# Designing an antibody Fv against an AsnC/Lrp ligand binding domain protein

The target was a transcription regulator AsnC/Lrp ligand binding domain-containing protein from a marine metagenome.

Target sequence: MIGSGTITKFTIEEGGGQPEALVLVSADSSIDTSKVSLKLTKLNGIKKIYEITGQYDICVIIQAPTINEINVCIDDLRKISGVTDTNTVIILKTIS

Starting Fv, numbered sequentially along each chain: VH: EVKLHQSGAELVNPGASVKISCKAPGYTFTNNVIEWVKQRPGHGLEWIGEISPKFGLINYNEKFKDKATFTADTSSNTAYMQLSSLTSDDSAVYYCAKGNFRYWGQGTTVTVSS VL: DIELTQSPSSMYASLGERVTITCKASQDVSDEFNWFQQKPGKSPKTLIYHTDNLLDGVPSRFSGSGSGQDYSLIISSLEFEDMGIYYCLQDYITSITFGGGTKLELK

Computed backbone of the complex, before any changes:
């Protein structure tokens, strides 16, 4: 069942949460980071965007009704011009 | 199948204003940017601009920044485009679209009388 | 201010024929390129996003290719339902622009 990659019904029960992912994004230094952030806001499933300091330039929180929709959003994010690197973290559980 | 529903055709006088509505399902409205497009025979398609209700972002094509005004009402899941100071050049079919143009409204025909 | 030059502006083709429509951008758009179809009296329908990705429900006879400034839409075997006008668009960082359209008619 789990090996198929299809829904193993993964219910996030607390807080009424949908599946979430956190993606750290490096932006091309020749492009204004805010322009890359603007492009990212156009993707389906973007919950929050932060322009950050350190190793990465942008942190994106993705939330969607299904894990498949999160994966589509992550794939589309990687195709955005100006995105040079990503580090994706799937949020297994939200504690609130 | 996501559907965008636009307001009906408009016949207006030169110099007037018109406001076109675009209604979307609630989940997809707040999580998407709404795009606005103008289509005239012989002039092709022109991007007017976009509004993100969720992020408070409005971005106009420079050519339309003095012509078009975008607003959104999240309580009714409706985006609006107002066109001001209408001339015959504003006679066109206007579309809304979302999901990076994956879903389009049915179009709203605006006719500016001479 | 990225201009898209779409070719041809119109064409006739026979059922079963391979059809290729091209679009050239005035600068490199890094594969940020989409194709959509519009039938008379109908709203546009997107076929392909990001150069070569088919939207769900689009027949597999449609494909896209290209890079840099040069992009193509291919219909491998034309069907009657494929008649209409085809448009390209780019959504590279600066702005969104459209090609002039290609009217595809049955020979």
């Amino acid at each position: 069942m789990i090996g198929s990659g299809t829904i193993t019904k993964f219910t996030i029960e607390e807080g009424g949460g949908q599946p979430e992912a956190l993606v750290l994004v490096s932006a091309d230094s020749s492009i204004d980071t805010s322009k890359v952030s603007l492009k990212l806001t156009k993707l389906n499933g973007i919950k929050k965007i932060y322009e950050i300091t350190g190793q990465y330039d942008i942190c994106v929180i993705i939330q969607a009704p299904t894990i498949n929709e999160i994966n589509v959003c992550i794939d589309d994010l990687r195709k955005i011009s100006g995105v040079t690197d990503t580090n994706t973290v799937i949020i297994l559980k939200t504690i609130s | 199948e996501v559907k965008l529903h636009q307001s009906g055709a408009e016949l207006v006088n030169p110099g007037a204003s018109v406001k076109i509505s675009c209604k979307a399902p609630g989940y997809t409205f707040t999580n998407n940017v709404i795009e606005w497009v103008k289509q005239r025979p012989g002039h092709g398609l022109e991007w007017i601009g976009e509004i993100s209700p969720k992020f408070g972002l409005i971005n106009y094509n420079e050519k339309f920044k003095d012509k078009a005004t975008f607003t959104a009402d999240t309580s009714s899941n409706t985006a609006y485009m107002q066109l001001s100071s209408l001339t015959s050049d504003d006679s066109a079919v206007y579309y809304c679209a979302k999901g990076n143009f994956r879903y389009w409204g049915q179009g709203t025909t605006v006719t500016v009388s001479s | 201010d990225i201009e898209l030059t779409q070719s041809p502006s119109s064409m006739y083709a026979s059922l079963g024929e391979r059809v290729t429509i091209t679009c050239k951008a005035s600068q490199d758009v890094s594969d940020e390129f989409n194709w959509f179809q519009q039938k008379p009296g109908k709203s546009p329908k997107t076929l392909i996003y990001h150069t070569d990705n088919l939207l769900d429900g689009v027949p597999s006879r449609f494909s896209g290719s290209g890079s840099g400034q040069d992009y193509s839409l291919i219909i491998s075997s034309l069907e009657f339902e494929d008649m209409g006008i085809y448009y390209c668009l780019q959504d590279y960082i600066t702005s969104i622009t459209f090609g002039g359209g290609t009217k595809l008619e049955l020979k």

All structures and binding outcomes here were computer predictions, and none was measured.

## 1. Heavy F55Y/light I93V

Heavy F55, in CDR-H2, rested against target T41, I46 and K47, while light I93, in CDR-L3, touched target I31 and K35. Compared with the starting sequence, F55Y/I93V ranked lower for predicted binding.

The variant could not be placed reliably on the target, so its contacts were unknown. The added hydroxyl or the shorter aliphatic side chain may have disturbed the fit, but neither was tested alone. The starting sequence remained the parent.

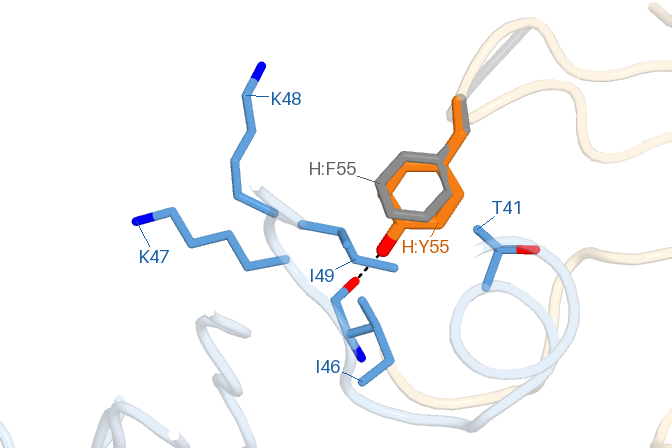
Heavy F55Y near target T41, I46, K47, K48 and I49, with the old side chain gray, the new one orange and target residues blue. Each close-up shows one of several predicted models, with close polar atoms joined by dashes; the text counts only contacts that most of the models share.

## 2. Light S30N

Light S30, in CDR-L1, only grazed target S81. With S30N, predicted affinity went up.

The asparagine hydrogen-bonded to the backbone of target K79, a helix residue. Its longer amide side chain probably reached a partner that serine could not. This variant became the parent sequence.

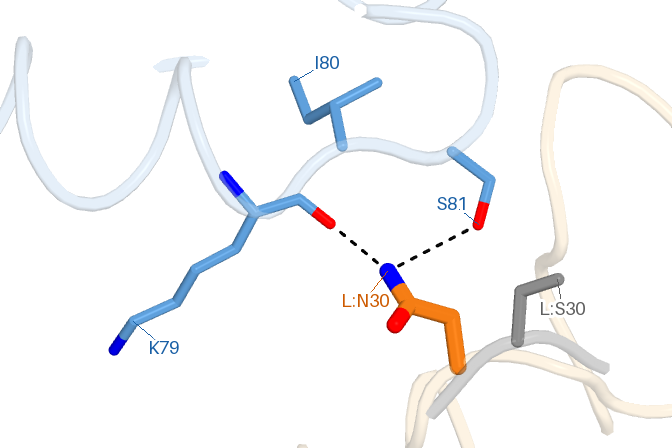
Light S30N beside target K79, I80 and S81.

## 3. Heavy F55V/light T94E

Heavy F55 lay against target T41, I46 and I49, and light T94, in CDR-L3, against target L38. Built from the parent sequence, F55V/T94E was predicted to be the weaker binder.

Heavy V55 kept only T41, while light E94 traded the L38 contact for a salt bridge with target K35. The new charge pair may not have made up for the lost nonpolar contacts, though the two effects could not be separated. Both substitutions were dropped.

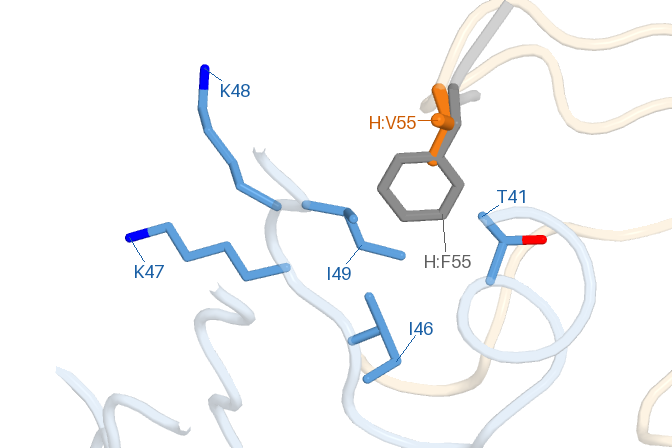
Heavy F55V with target T41, I46, K47, K48 and I49.

## 4. Light D91L

Light D91, in CDR-L3, formed salt bridges with target K39 and K42, which share a helix, and its backbone hydrogen-bonded to K39. Swapped into the parent sequence, D91L impaired modelled binding.

Leucine kept the backbone bond but could not form salt bridges. Light E32 also lost its bond to the target S81 backbone, and light I93 its contact with target I31. Removing a charge that paired with the lysines was the likely cost, and the parent sequence stood.

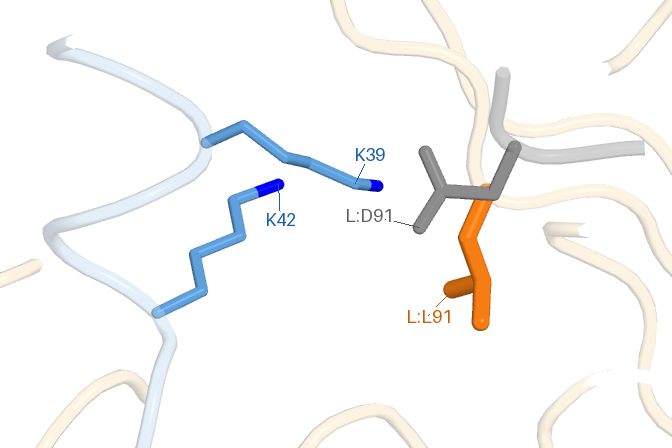
Light D91L facing target K39 and K42.

## 5. Heavy I58E

Heavy I58, in CDR-H2, made only glancing contact with target L38. Under I58E, predicted binding held steady.

Glutamate was just as peripheral and found no lysine partner, suggesting that negative charge needed specific placement to help. The substitution was not kept.

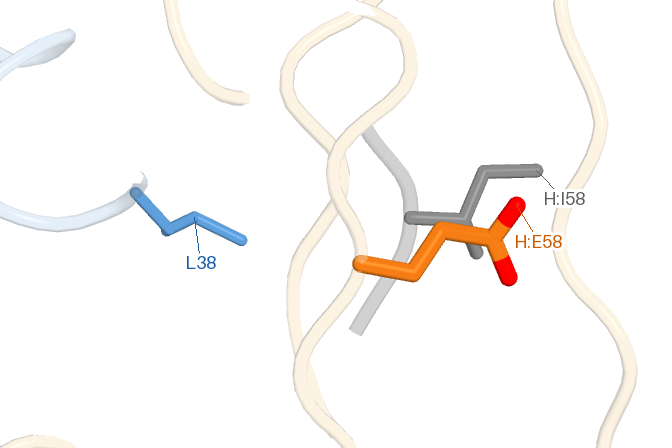
Heavy I58E near target L38.

## 6. Light D91T

This variant also replaced light D91, with its salt bridges to target K39 and K42 and its backbone bond to K39. The computed verdict on D91T was an impaired binder.

Threonine, like leucine, retained only the backbone bond. A small polar residue fell short as a hydrophobic one had, which pointed to the charge as the useful feature in this parent sequence. Aspartate stayed.

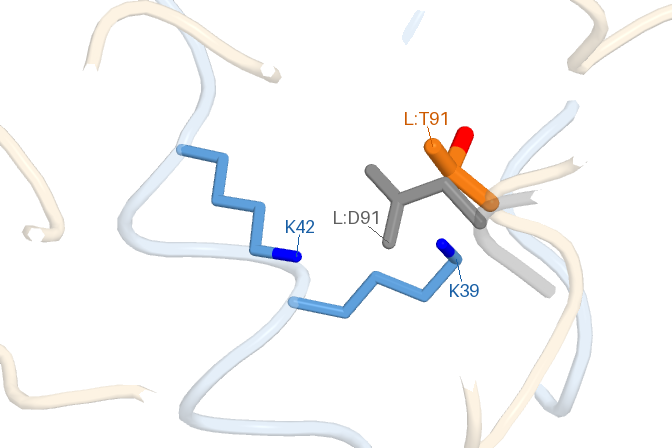
Light D91T with target K39 and K42.

## 7. Light E32Q

Light E32, in CDR-L1, made a salt bridge with target K39 and a hydrogen bond to the backbone of target S81, in a loop. Against the parent sequence, E32Q ranked higher for predicted binding.

Glutamine had no consistent target contact, while heavy N59 gained one with target K35. These contacts did not readily explain the gain, although releasing K39 may have let the neighboring loops settle differently. E32Q joined S30N in the parent sequence.

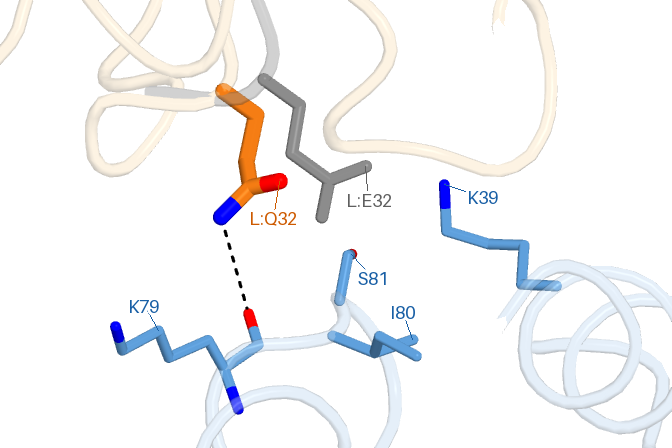
Light E32Q near target K39, K79, I80 and S81.

## 8. Light N30S

By now light N30 only brushed target K79, and N30S restored the original serine. Predicted affinity fell sharply.

Serine grazed target S81. Heavy V33 and E50 lost contact with target L38, and heavy L57 with target S37. New contacts appeared between heavy K54 and target K47, light Q32 and target S81, and light H50 and target K79. Asparagine may therefore have influenced how the whole Fv sat, beyond its own faint contact. It was retained.

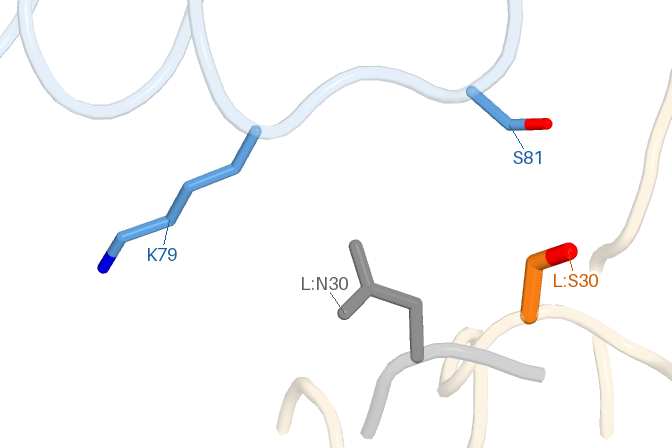
Light N30S beside target K79 and S81.

## 9. Heavy E35W

Heavy E35, in CDR-H1, formed a salt bridge with target K42. The E35W variant was predicted to be a far weaker binder than the parent sequence.

Tryptophan lay against K42 without pairing with its charge. Heavy E50 gained a packing contact with that lysine, and heavy V33 lost target L38. A bulky neutral ring was probably a poor replacement for the carboxylate, so the glutamate stayed.

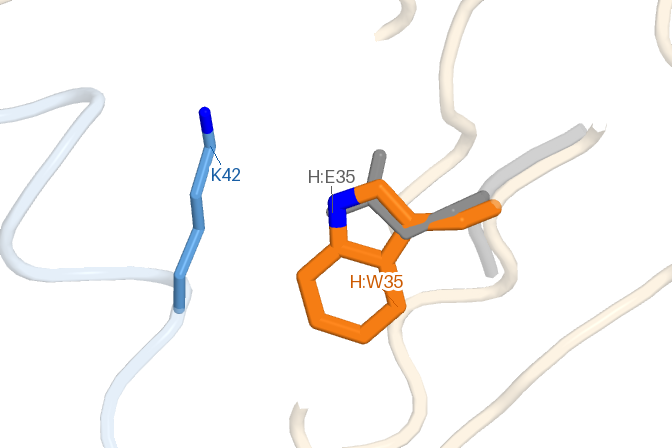
Heavy E35W at target K42, with the old binder laid onto the new pose.

## 10. Light D91L/I93D

In the current parent sequence, light D91 had only its backbone bond to target K39, and light I93 skimmed target K39 and S81. Introduced together, D91L/I93D boosted modelled binding.

Light L91 kept its backbone bond, and light D93 added another to K39. D91L had hurt in variant 4, but the aspartate's salt bridges had since disappeared, so replacing it probably cost less. Moving the negative charge along CDR-L3 may also have suited K39, although D93 showed no salt bridge. Neither substitution could be credited alone, and both entered the parent sequence.

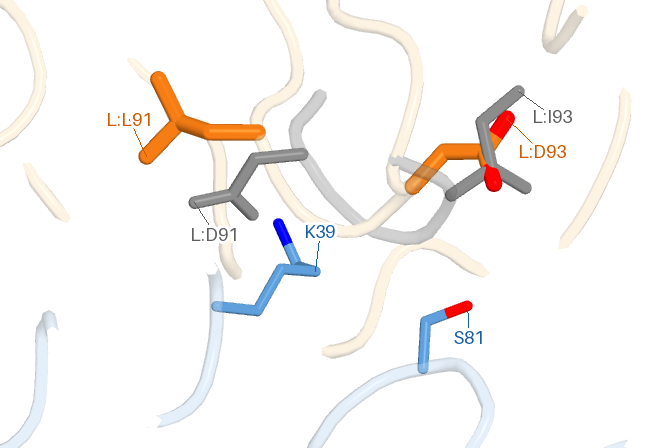
Light I93D/D91L with target K39 and S81.

## 11. Heavy V33H/E50W

Heavy V33, in CDR-H1, touched target L38 and K42. Heavy E50, in CDR-H2, touched L38 and formed a salt bridge with K42. With V33H/E50W, predicted binding worsened greatly.

The binder shifted on the target. Heavy H33 hydrogen-bonded to T41 and lay against T41 and K42, while heavy W50 kept only L38. Heavy K54 gained contacts with target I46 and K47, and heavy N100 bonded to the K42 backbone. However, heavy N31, S52 and L57 lost their contacts with target K42, T41 and S37, respectively. Added bulk and the missing salt bridge were plausible causes, and the pair was discarded.

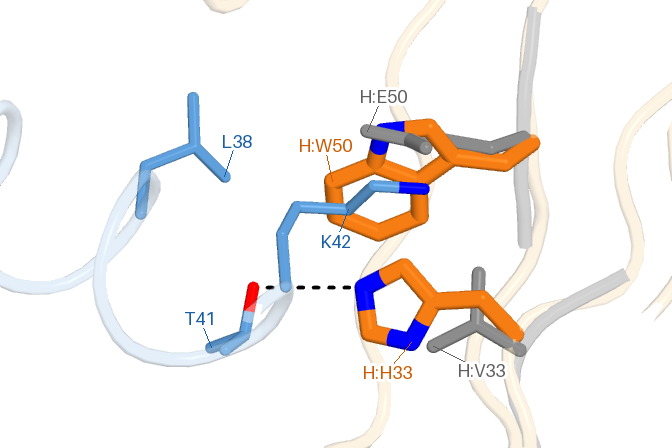
Heavy V33H/E50W around target L38, T41 and K42, with the old binder laid onto the new pose.

## 12. Light V29A

Light V29, in CDR-L1, had no lasting contact with the target. The computed verdict on V29A was a roughly equivalent binder.

Alanine also stayed clear of the target, so the smaller side chain apparently mattered little to the interface. The parent sequence was unchanged.

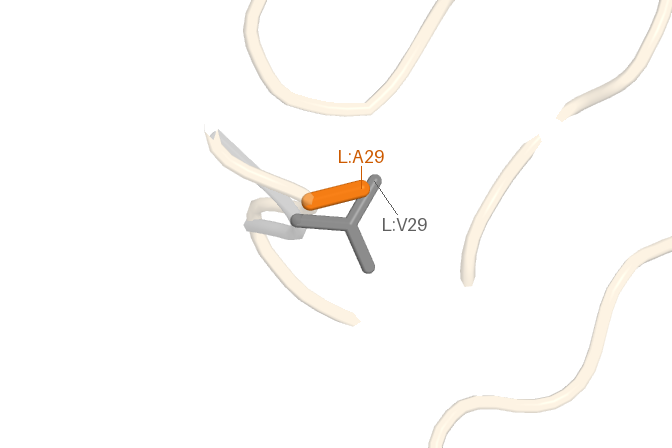
Light V29A, with no target residue close enough to be drawn.

## 13. Light L91N

Light L91 bonded to target K39 through its backbone. L91N ranked about level with the parent sequence for predicted binding.

Asparagine made the same bond, and heavy T30 gained a hydrogen bond to target N44. The tie suggested that the backbone now did the work at position 91 and that leucine's hydrophobicity was unnecessary. Leucine nevertheless remained in the parent sequence.

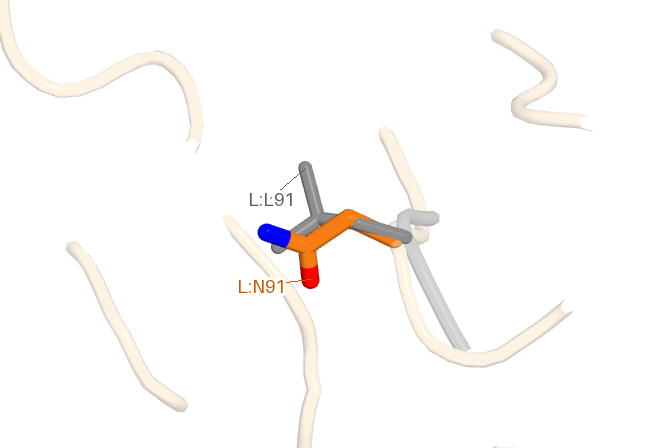
Light L91N, with no target residue near enough to be shown.

## 14. Heavy N59Y/light D93E

Heavy N59, in CDR-H2, rested against target K35, and light D93 made a backbone bond to target K39. Under N59Y/D93E, predicted affinity dropped steeply.

No dependable binding mode emerged. Both side chains were larger and either might have crowded the target helix, but there were no contacts to confirm this. Neither was kept.

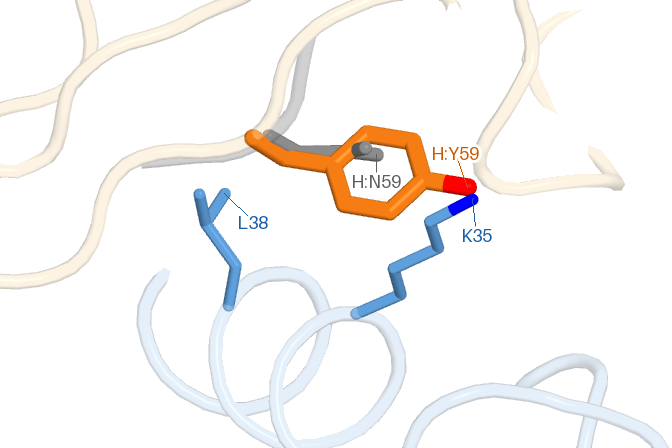
Heavy N59Y near target K35 and L38, with the variant laid onto the earlier design's pose.

## 15. Light Y92F

Light Y92, in CDR-L3, leaned on target S81 and bonded to target K39 through its backbone. The Y92F variant was predicted to be neither clearly stronger nor weaker.

Phenylalanine preserved both interactions, so the hydroxyl seemed dispensable. The parent sequence kept tyrosine.

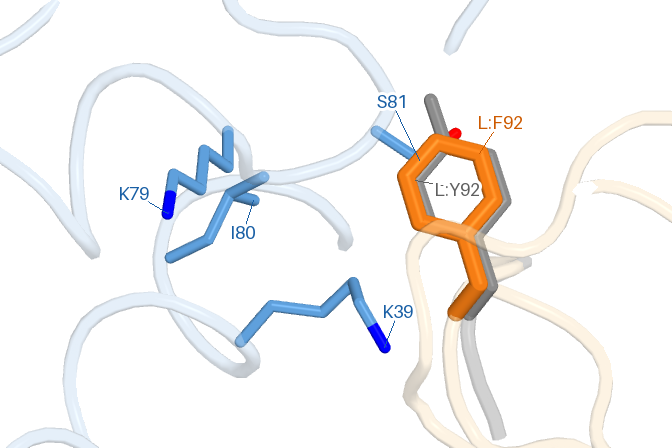
Light Y92F with target K39, K79, I80 and S81.

## What the predictions favored

The best design was variant 10, carrying light S30N/E32Q/D91L/I93D with an unchanged heavy chain. Its predicted binding was far better than the starting Fv's, and its interface was modelled with confidence.

Final sequence: VH: EVKLHQSGAELVNPGASVKISCKAPGYTFTNNVIEWVKQRPGHGLEWIGEISPKFGLINYNEKFKDKATFTADTSSNTAYMQLSSLTSDDSAVYYCAKGNFRYWGQGTTVTVSS VL: DIELTQSPSSMYASLGERVTITCKASQDVNDQFNWFQQKPGKSPKTLIYHTDNLLDGVPSRFSGSGSGQDYSLIISSLEFEDMGIYYCLQLYDTSITFGGGTKLELK

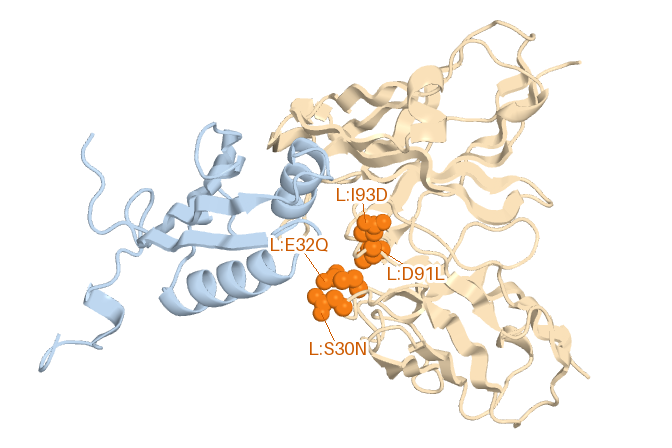
The final complex, with the target pale blue, the binder pale orange and side chains that differ from the start as orange spheres.

The predictions favored a binder centered on the target helix spanning K35 to K42. Target K42 was best served by the carboxylates of heavy E35 and E50, with heavy N31 and V33 alongside. Heavy V33, S52 and L57 covered target L38, S52 hydrogen-bonded to target T41, and the ring of heavy F55 lay on T41 and I46. Heavy N59 and light T94 met target K35.

Target K39 was held by the backbone of light residues 91 to 93. In that arrangement, leucine or asparagine served at 91 and either tyrosine or phenylalanine at 92, with aspartate at 93. In light CDR-L1, the predictions preferred asparagine at 30 and glutamine at 32, although neither made a steady contact in the final model.

They disfavored tryptophan at heavy 35, serine at light 30, and removing light D91 while it still formed salt bridges. Variants that replaced heavy F55, or enlarged heavy 33 and 50 or heavy 59 and light 93, also fared worse, though only as paired substitutions. Despite the target's many lysines, extra acidic residues were no general route to better predicted binding, and their value depended on position and on the surrounding sequence.